# Design review: a helical minibinder for an immunity protein 35 domain

An isoleucine on one of the target's helices stands out in this binding site, with nonpolar side chains from the binder's N-terminus and first two helices gathered around it. The target is an immunity protein 35 domain-containing protein from Mycobacteriaceae, possibly a single domain of the full protein, and the binder is a 79-residue miniprotein.

Target sequence: MSVSQELKEWAELAGYSLTTDSIDNPADIFWNQGGEIRFFLREVADGWVNVTCSDRLQPEYFYFAGRTIEIVERFFFGWFGNTMRSNRGMPPLDTPISTEQLAAGYQVAPRQVNGVDRYVLIDPDGAIAAVASGGSISAASDLVPLSIYLHVPPTEIVRSFTNETGEPLFSVLD

Starting binder: MSKAKERAVKIVHFHKHASGEQELNRFIDVVAAYDLDPEDPEAQRKLKELEEDVKNATGPFAELYRKQLEVLKKAIAAS

Structure prediction before any mutation:
Amino acid sequence: MSVSQELKEWAELAGYSLTTDSIDNPADIFWNQGGEIRFFLREVADGWVNVTCSDRLQPEYFYFAGRTIEIVERFFFGWFGNTMRSNRGMPPLDTPISTEQLAAGYQVAPRQVNGVDRYVLIDPDGAIAAVASGGSISAASDLVPLSIYLHVPPTEIVRSFTNETGEPLFSVLD
Amino acid sequence: MSKAKERAVKIVHFHKHASGEQELNRFIDVVAAYDLDPEDPEAQRKLKELEEDVKNATGPFAELYRKQLEVLKKAIAAS
């Protein structure tokens, strides 16, 4: 699986290293200093990428899935953006969490995925683009911003999380 | 969802990403339960359970949990 150089570099600013093609676990792994948090990225059927998490070497649990690697990368650009801002003592950005703020044509809906109730992001063509973990509000907090990220270059996401003001995509949370 | 609750969700969500501590999803879930029905005994039970767990928490995330609990309770108290 080919995680972009741009995401790898962004993750490093957030304190995460990328290890590729693990022999013990055929996954790309983002892991933070001290190894307490590990994200495992695995290609599965039809180009989907599953993301699992392990805290403190505990068993992996489902975290996120995207229909393509590009969707998963956009999720991580936002995820590491928050981490990077916190590491620098910067205030959080006002990222949207309401389904009324979804990019045009997108929906968030409940679906059973592998026998588990999840929330999914549905694209304007009616296809599932991503699967979040957590309850309705927690999932929306990930999926609503993702709908915006999918329509901008990664450099614009990086710029917004790097800027004190959150521009161009966002503003600082009051 | 009220502005106060939305703000609390955004704060807790930020700290979840910043720390990597996925247990902060429990705090967001309590806000969601109160938003759905603040009179629901289940919402009230979840808050009480979370309060007790935070009171008894030790280790490197104890202060983080205490701070996020205060954010959550302030948002629930706001009309």

All structures and binding changes come from a computational model's assessment of each interface, not from measurement. Each variant is built on the current lead, the best design so far, and compared with it.

## Helix 1 and the edge of the interface

Met1→Ile/Arg7→Phe/His17→Asn is predicted to impair binding severely. In the starting binder, Met1 rests on that central isoleucine, target Ile137, and Arg7 hydrogen-bonds to the backbone of target Asp174. Binder His17 lies against target Trp79 and Asn82, with hydrogen bonds to Asn82 and Thr83. The variant cannot be placed reliably on the target, so its contacts are unknown, and no single substitution can be blamed.

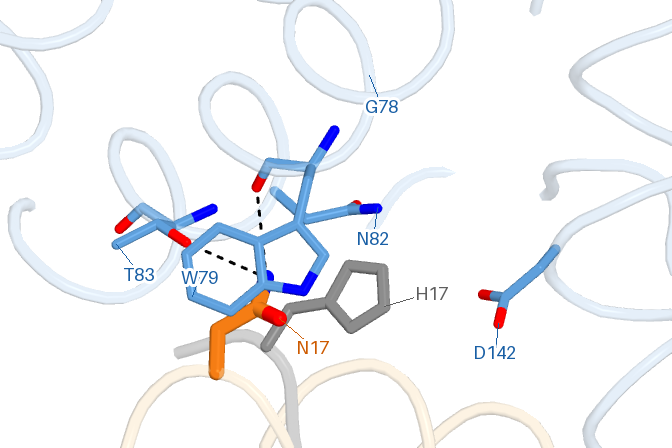
His17→Asn near target Trp79, Asn82 and Thr83, with the old side chain gray, the new one orange and the target's residues blue. Here and below, any dashes link polar atoms that lie close in one sampled model; the text goes by what most predictions agree on, which may be fewer bonds.

With Ala18→Val, predicted affinity is lower. The alanine, on helix 1, only grazes target Thr83 and Ser86, whereas valine settles against Ser86. Binder His17 gains a hydrogen bond to target Trp79, but binder Gln22 loses its bond to target Tyr63, suggesting that added bulk here shifts the neighbouring contacts.

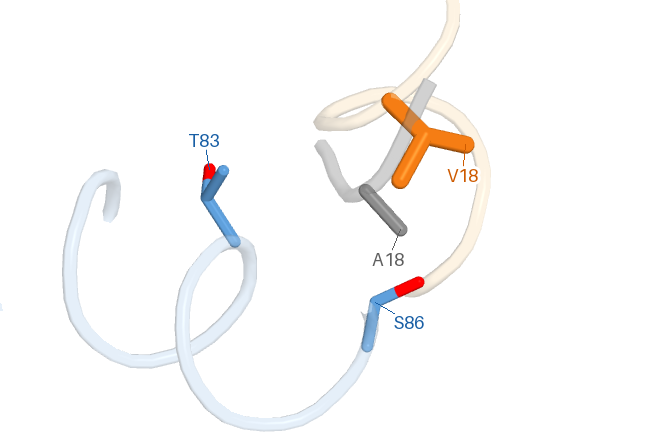
Ala18→Val beside target Thr83 and Ser86.

Asp35→Tyr, on helix 2, gives much lower predicted affinity. Neither side chain makes a lasting contact with the target. Elsewhere, binder Arg7 meets target Leu173, and binder Glu21 comes close to the similarly charged target Asp55. That repulsion may contribute, but the contacts do not readily explain so large a drop.

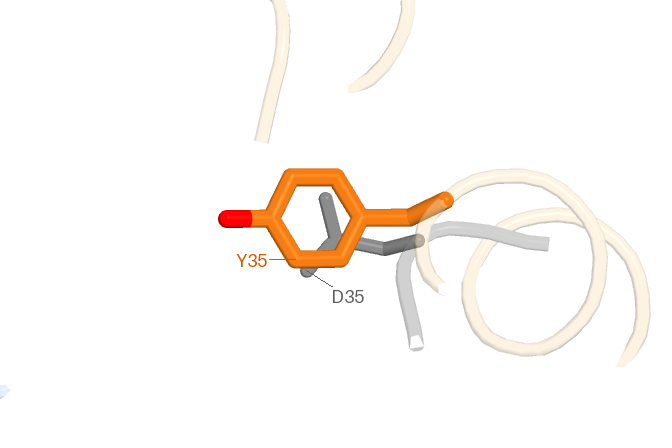
Asp35→Tyr, with no target residue near enough to show.

## The target's tyrosines and the binder's aromatic rings

Gln22→Arg is predicted to impair binding. The glutamine, early in helix 2, lies against target Tyr61 and Tyr63 and hydrogen-bonds to the latter. Arginine keeps Tyr61 and forms a salt bridge with target Asp55, but leaves Tyr63. The longer side chain apparently fits less well, despite its new charge pair.

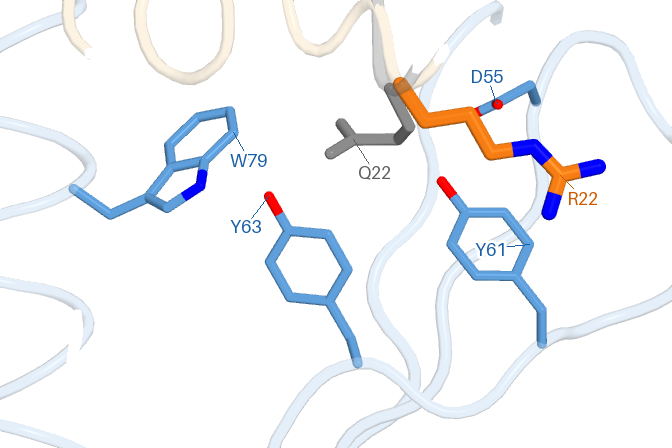
Gln22→Arg among target Asp55, Tyr61, Tyr63 and Trp79.

For His13→Phe/Phe14→Tyr/Phe61→Arg, predicted affinity is far lower. On helix 1, Phe13 still meets target Ser141 but lacks histidine's polar nitrogens. Tyr14 retains the ring's contacts with target Asn82, Ser86 and Pro92 and adds hydrogen bonds to the backbone of Ser86 and Met90. On helix 4, Arg61 puts a positive charge beside target Arg56, where phenylalanine had rested. Binder His17 also loses its bond to Asn82. Charge repulsion and the loss of His13 are both plausible causes, which this variant cannot separate.

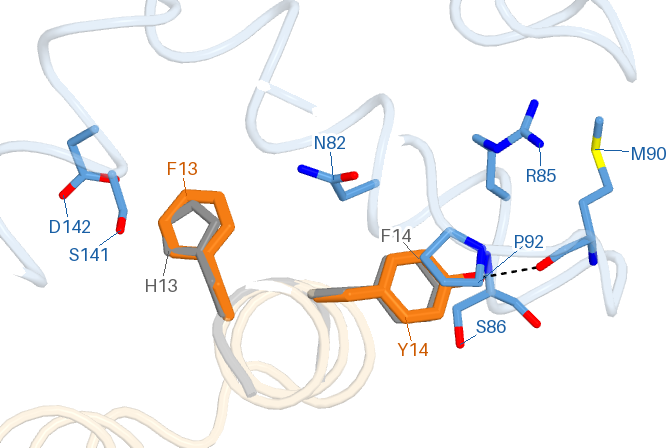
His13→Phe and Phe14→Tyr with target Asn82, Ser86, Met90, Pro92, Ser141 and Asp142.

Gln22→Met lowers predicted affinity. Methionine holds on to neither target tyrosine, and binder His17 loses its contacts with target Asn82 and Thr83. Meanwhile, binder Arg7 and Ile11 reach target Leu173, and binder Lys16 pairs with target Asp142. As with arginine, a long, flexible side chain seems a poor match for position 22.

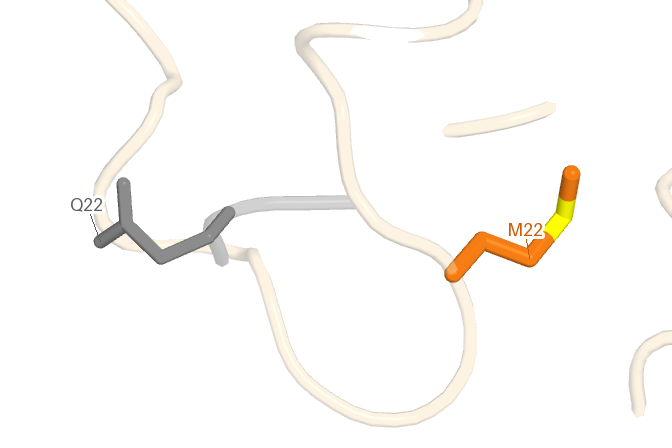
Gln22→Met, with the old binder overlaid on the new pose and no target residue close enough to draw.

## Ile137, Ile97 and the flanks of the site

Ala32→Ile is predicted to impair binding strongly. Both residues contact target Ile137 from helix 2, but with isoleucine, binder Ile28 leaves target Ser138 and binder Gln22 loses its bond to target Tyr63. Alanine's small size probably lets the helix lie close, while a branched side chain props it away.

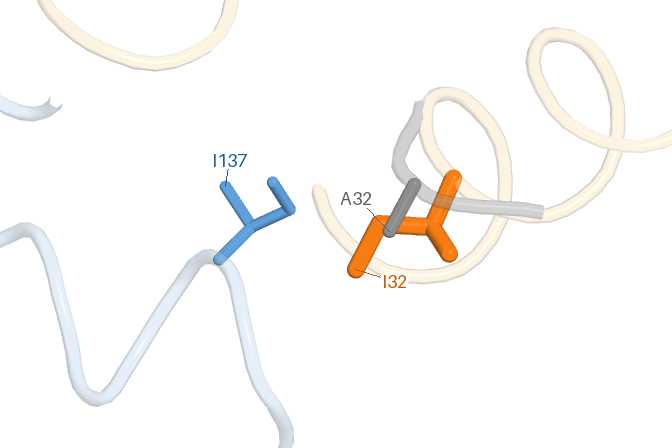
Ala32→Ile next to target Ile137.

Predicted affinity falls steeply with Lys10→Glu/Ile11→Leu/Phe14→Val, all on helix 1. In the current lead, Lys10 forms a salt bridge with target Asp94 and lies along target Ile97 and Leu173. Binder Ile11 just brushes Leu173, and Phe14 covers target Asn82, Ser86 and Pro92. No dependable bound arrangement emerges for the variant. Reversing the charge beside Asp94 or removing the ring could each be costly, though neither is tested alone.

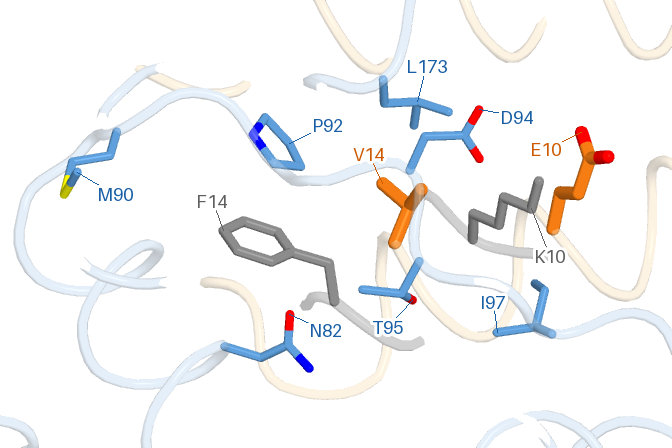
Lys10→Glu and Phe14→Val with target Asn82, Pro92, Asp94, Ile97 and Leu173.

Ala18→Leu makes predicted affinity much lower. Despite its size, leucine only skims target Ser86. Binder His17 exchanges its Asn82 contacts and its backbone hydrogen bond with target Thr83 for packing against Thr83 and a bond to Ser86, while binder Arg7 gains target Leu173. Taken with the valine result, this suggests that position 18 has little spare room.

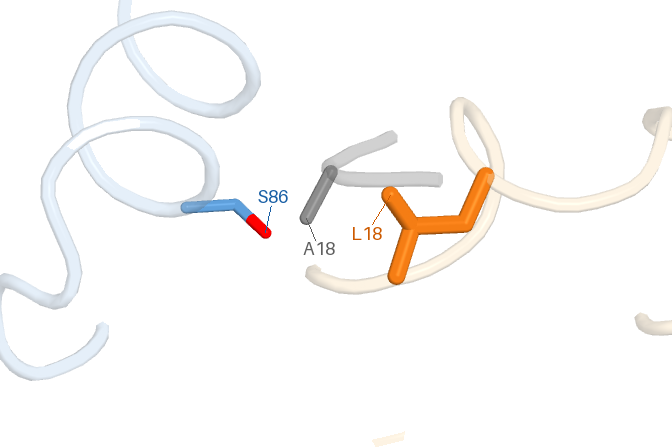
Ala18→Leu near target Ser86, with the old binder superimposed on the new pose.

Lys5→Met leaves predicted affinity about the same and is not kept. Neither residue engages the target steadily from this helix 1 position. The contacts gained and lost elsewhere match those of Gln22→Met, including the loosening of binder His17. Those shared shifts are therefore unlikely to explain the earlier drop by themselves.

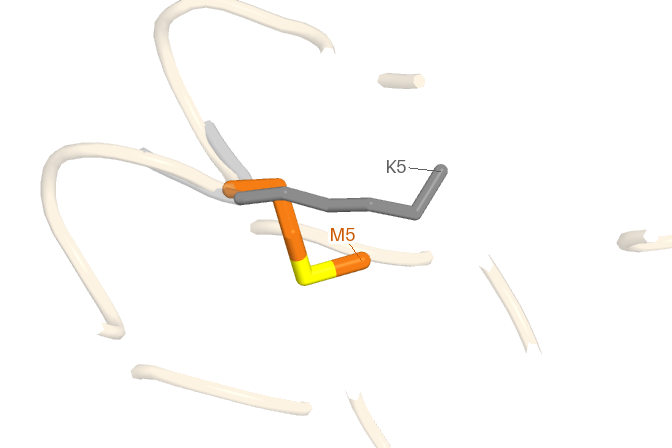
Lys5→Met, with no target residue within drawing range.

Phe61→Leu is predicted to impair binding greatly. The helix 4 contact with target Arg56 disappears, and the only gain is binder Arg7 resting against target Asp174. An aromatic face can interact favorably with arginine's flat, charged end, which may be why leucine is no replacement.

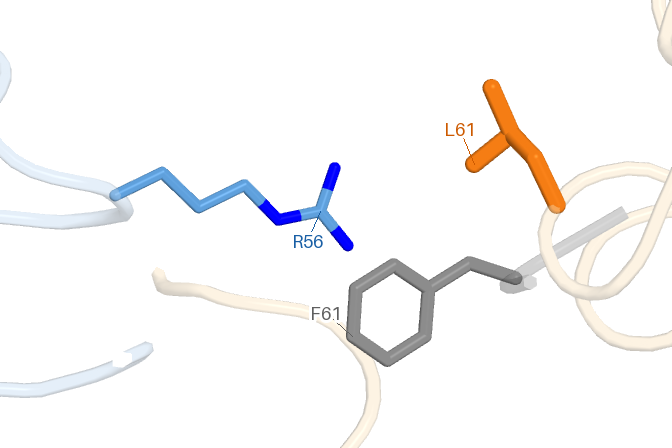
Phe61→Leu alongside target Arg56.

## Ser138 and the face of helices 1 and 2

With Ile28→Ala, predicted affinity is much lower. Isoleucine reaches from helix 2 to target Ile137 and Ser138, while alanine retains only a faint contact with Ser138. A new salt bridge between binder Lys16 and target Asp142 apparently cannot make up for the lost nonpolar packing.

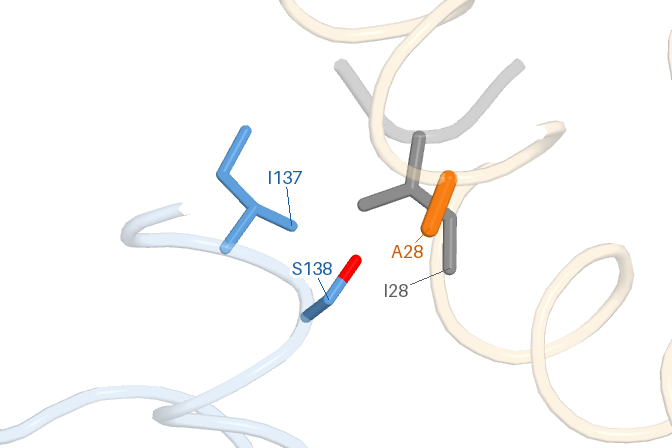
Ile28→Ala with target Ile137 and Ser138.

Asn25→Asp is predicted to improve binding, and this variant replaces the starting design as the current lead. Both side chains hydrogen-bond from helix 2 to target Ser138, so the contacts alone do not explain the gain. A charged carboxylate may accept that bond more strongly than an amide of nearly the same shape.

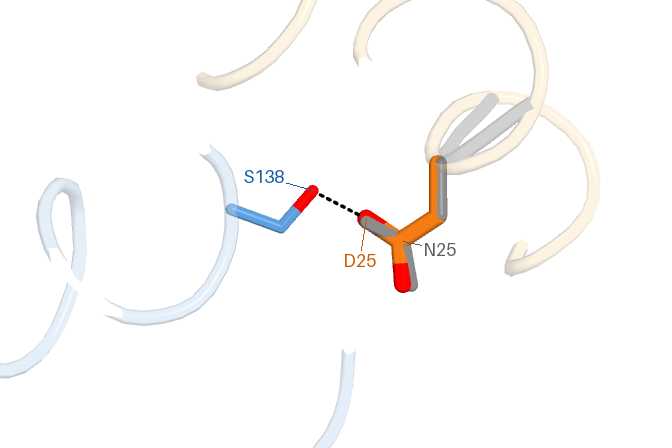
Asn25→Asp beside target Ser138.

Glu6→Gln/Phe14→Tyr/Gln22→Val raises predicted affinity, and all three substitutions join Asp25 in the current lead. Gln6 rests on target Ile97 as glutamate did. Tyr14 keeps target Asn82, Ser86 and Pro92, gives up a contact with Arg85, and hydrogen-bonds to the backbone of Ser86 and Met90. Val22 stays against target Tyr61 but loses Tyr63, so the bond to Tyr63 is dispensable in this setting. The new hydroxyl is an appealing explanation, but Tyr14 is never tested alone and also appears in an earlier, much poorer combination.

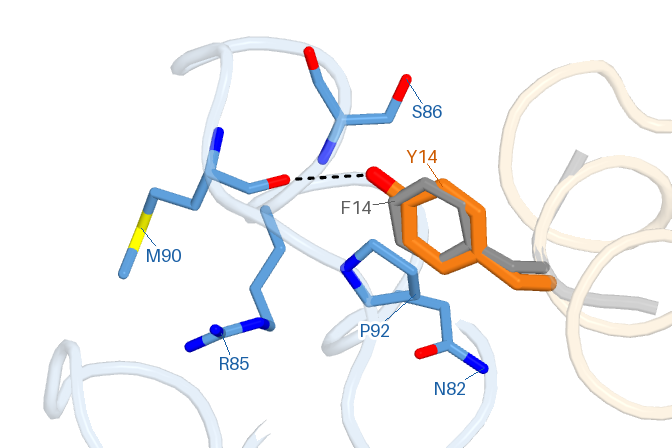
Phe14→Tyr among target Asn82, Arg85, Ser86, Met90 and Pro92.

Val22→Ala has essentially no effect on predicted affinity, so valine stays. Alanine still contacts target Tyr61. Binder Lys16 trades target Tyr63 for a salt bridge with Asp142, binder Asp25 touches target Ser138 without its hydrogen bond, and binder Arg7 gains target Leu173. A small side chain appears sufficient at position 22, perhaps because these shifts offset one another.

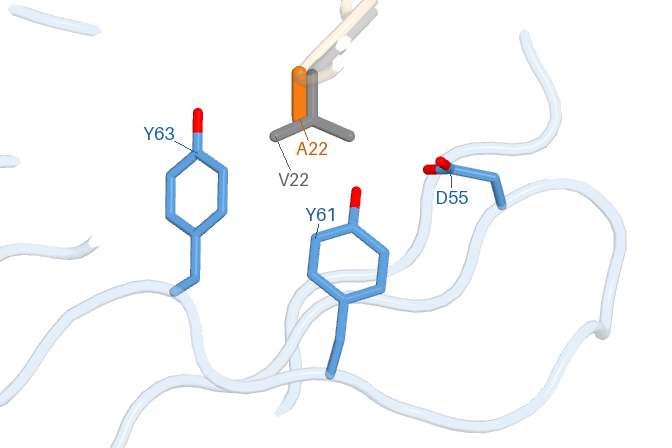
Val22→Ala near target Asp55, Tyr61 and Tyr63.

His13→Asn is predicted to impair binding sharply. In the current lead, the histidine lies against target Ser141 and hydrogen-bonds to Asp142, whereas asparagine scarcely reaches Ser141 and loses the bond. Binder Lys16 also leaves target Tyr63, and binder His17 and Asp25 lose their respective bonds to target Asp142 and Ser138. The ring's reach and polarity seem to support a wider network.

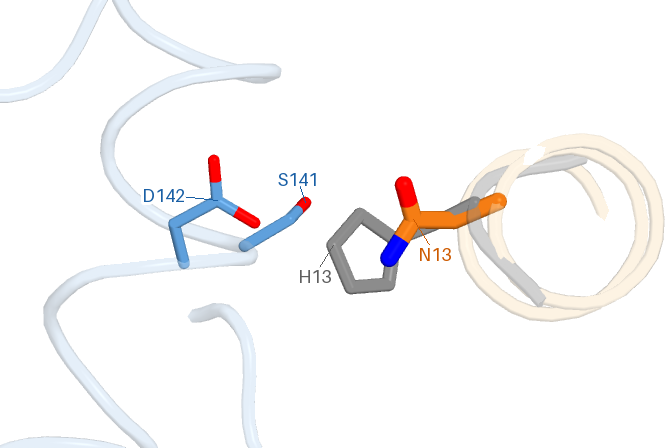
His13→Asn with target Ser141 and Asp142.

## The interface as a whole

The best design overall carries Glu6→Gln/Phe14→Tyr/Gln22→Val/Asn25→Asp. Its predicted affinity is higher than the starting binder's, and its interface is modelled with confidence.

Final binder: MSKAKQRAVKIVHYHKHASGEVELDRFIDVVAAYDLDPEDPEAQRKLKELEEDVKNATGPFAELYRKQLEVLKKAIAAS

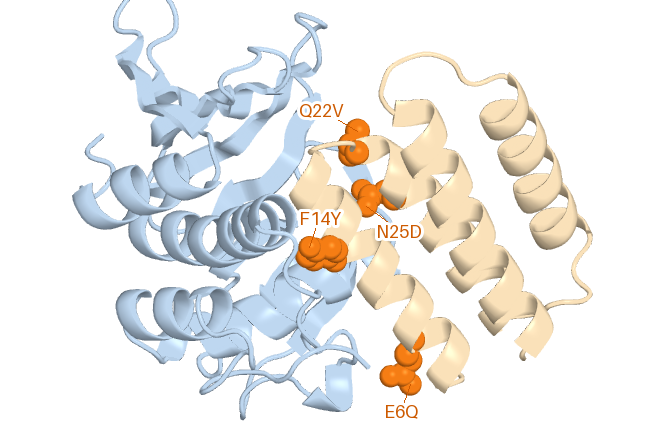
The final complex, with the target pale blue, the binder pale orange and the side chains that differ from the start as orange spheres.

The predictions favor a close nonpolar fit around target Ile137, supplied by binder Met1, Val9, Ile28 and Ala32, with bulk at position 28 and a small residue at 32. Beside this patch, they favor aspartate at 25 facing target Ser138 and histidine at 13 facing target Ser141 and Asp142. Helix 1 also offers Lys10 to target Asp94, His17 to target Trp79 and Asn82, and an aromatic ring at 14 to target Ser86 and Pro92, although these positions are only tested in combinations. At position 22, valine and alanine serve about equally against target Tyr61.

The predictions argue against enlarging binder Ala18 or Ala32, shrinking Ile28 or His13, and placing arginine or methionine at 22. They also favor keeping binder Asp35 and Phe61. Neither is among the final design's steady contacts, and target Arg56 there pairs with binder Glu21, yet the single substitution tried at each position greatly lowers the starting binder's predicted affinity.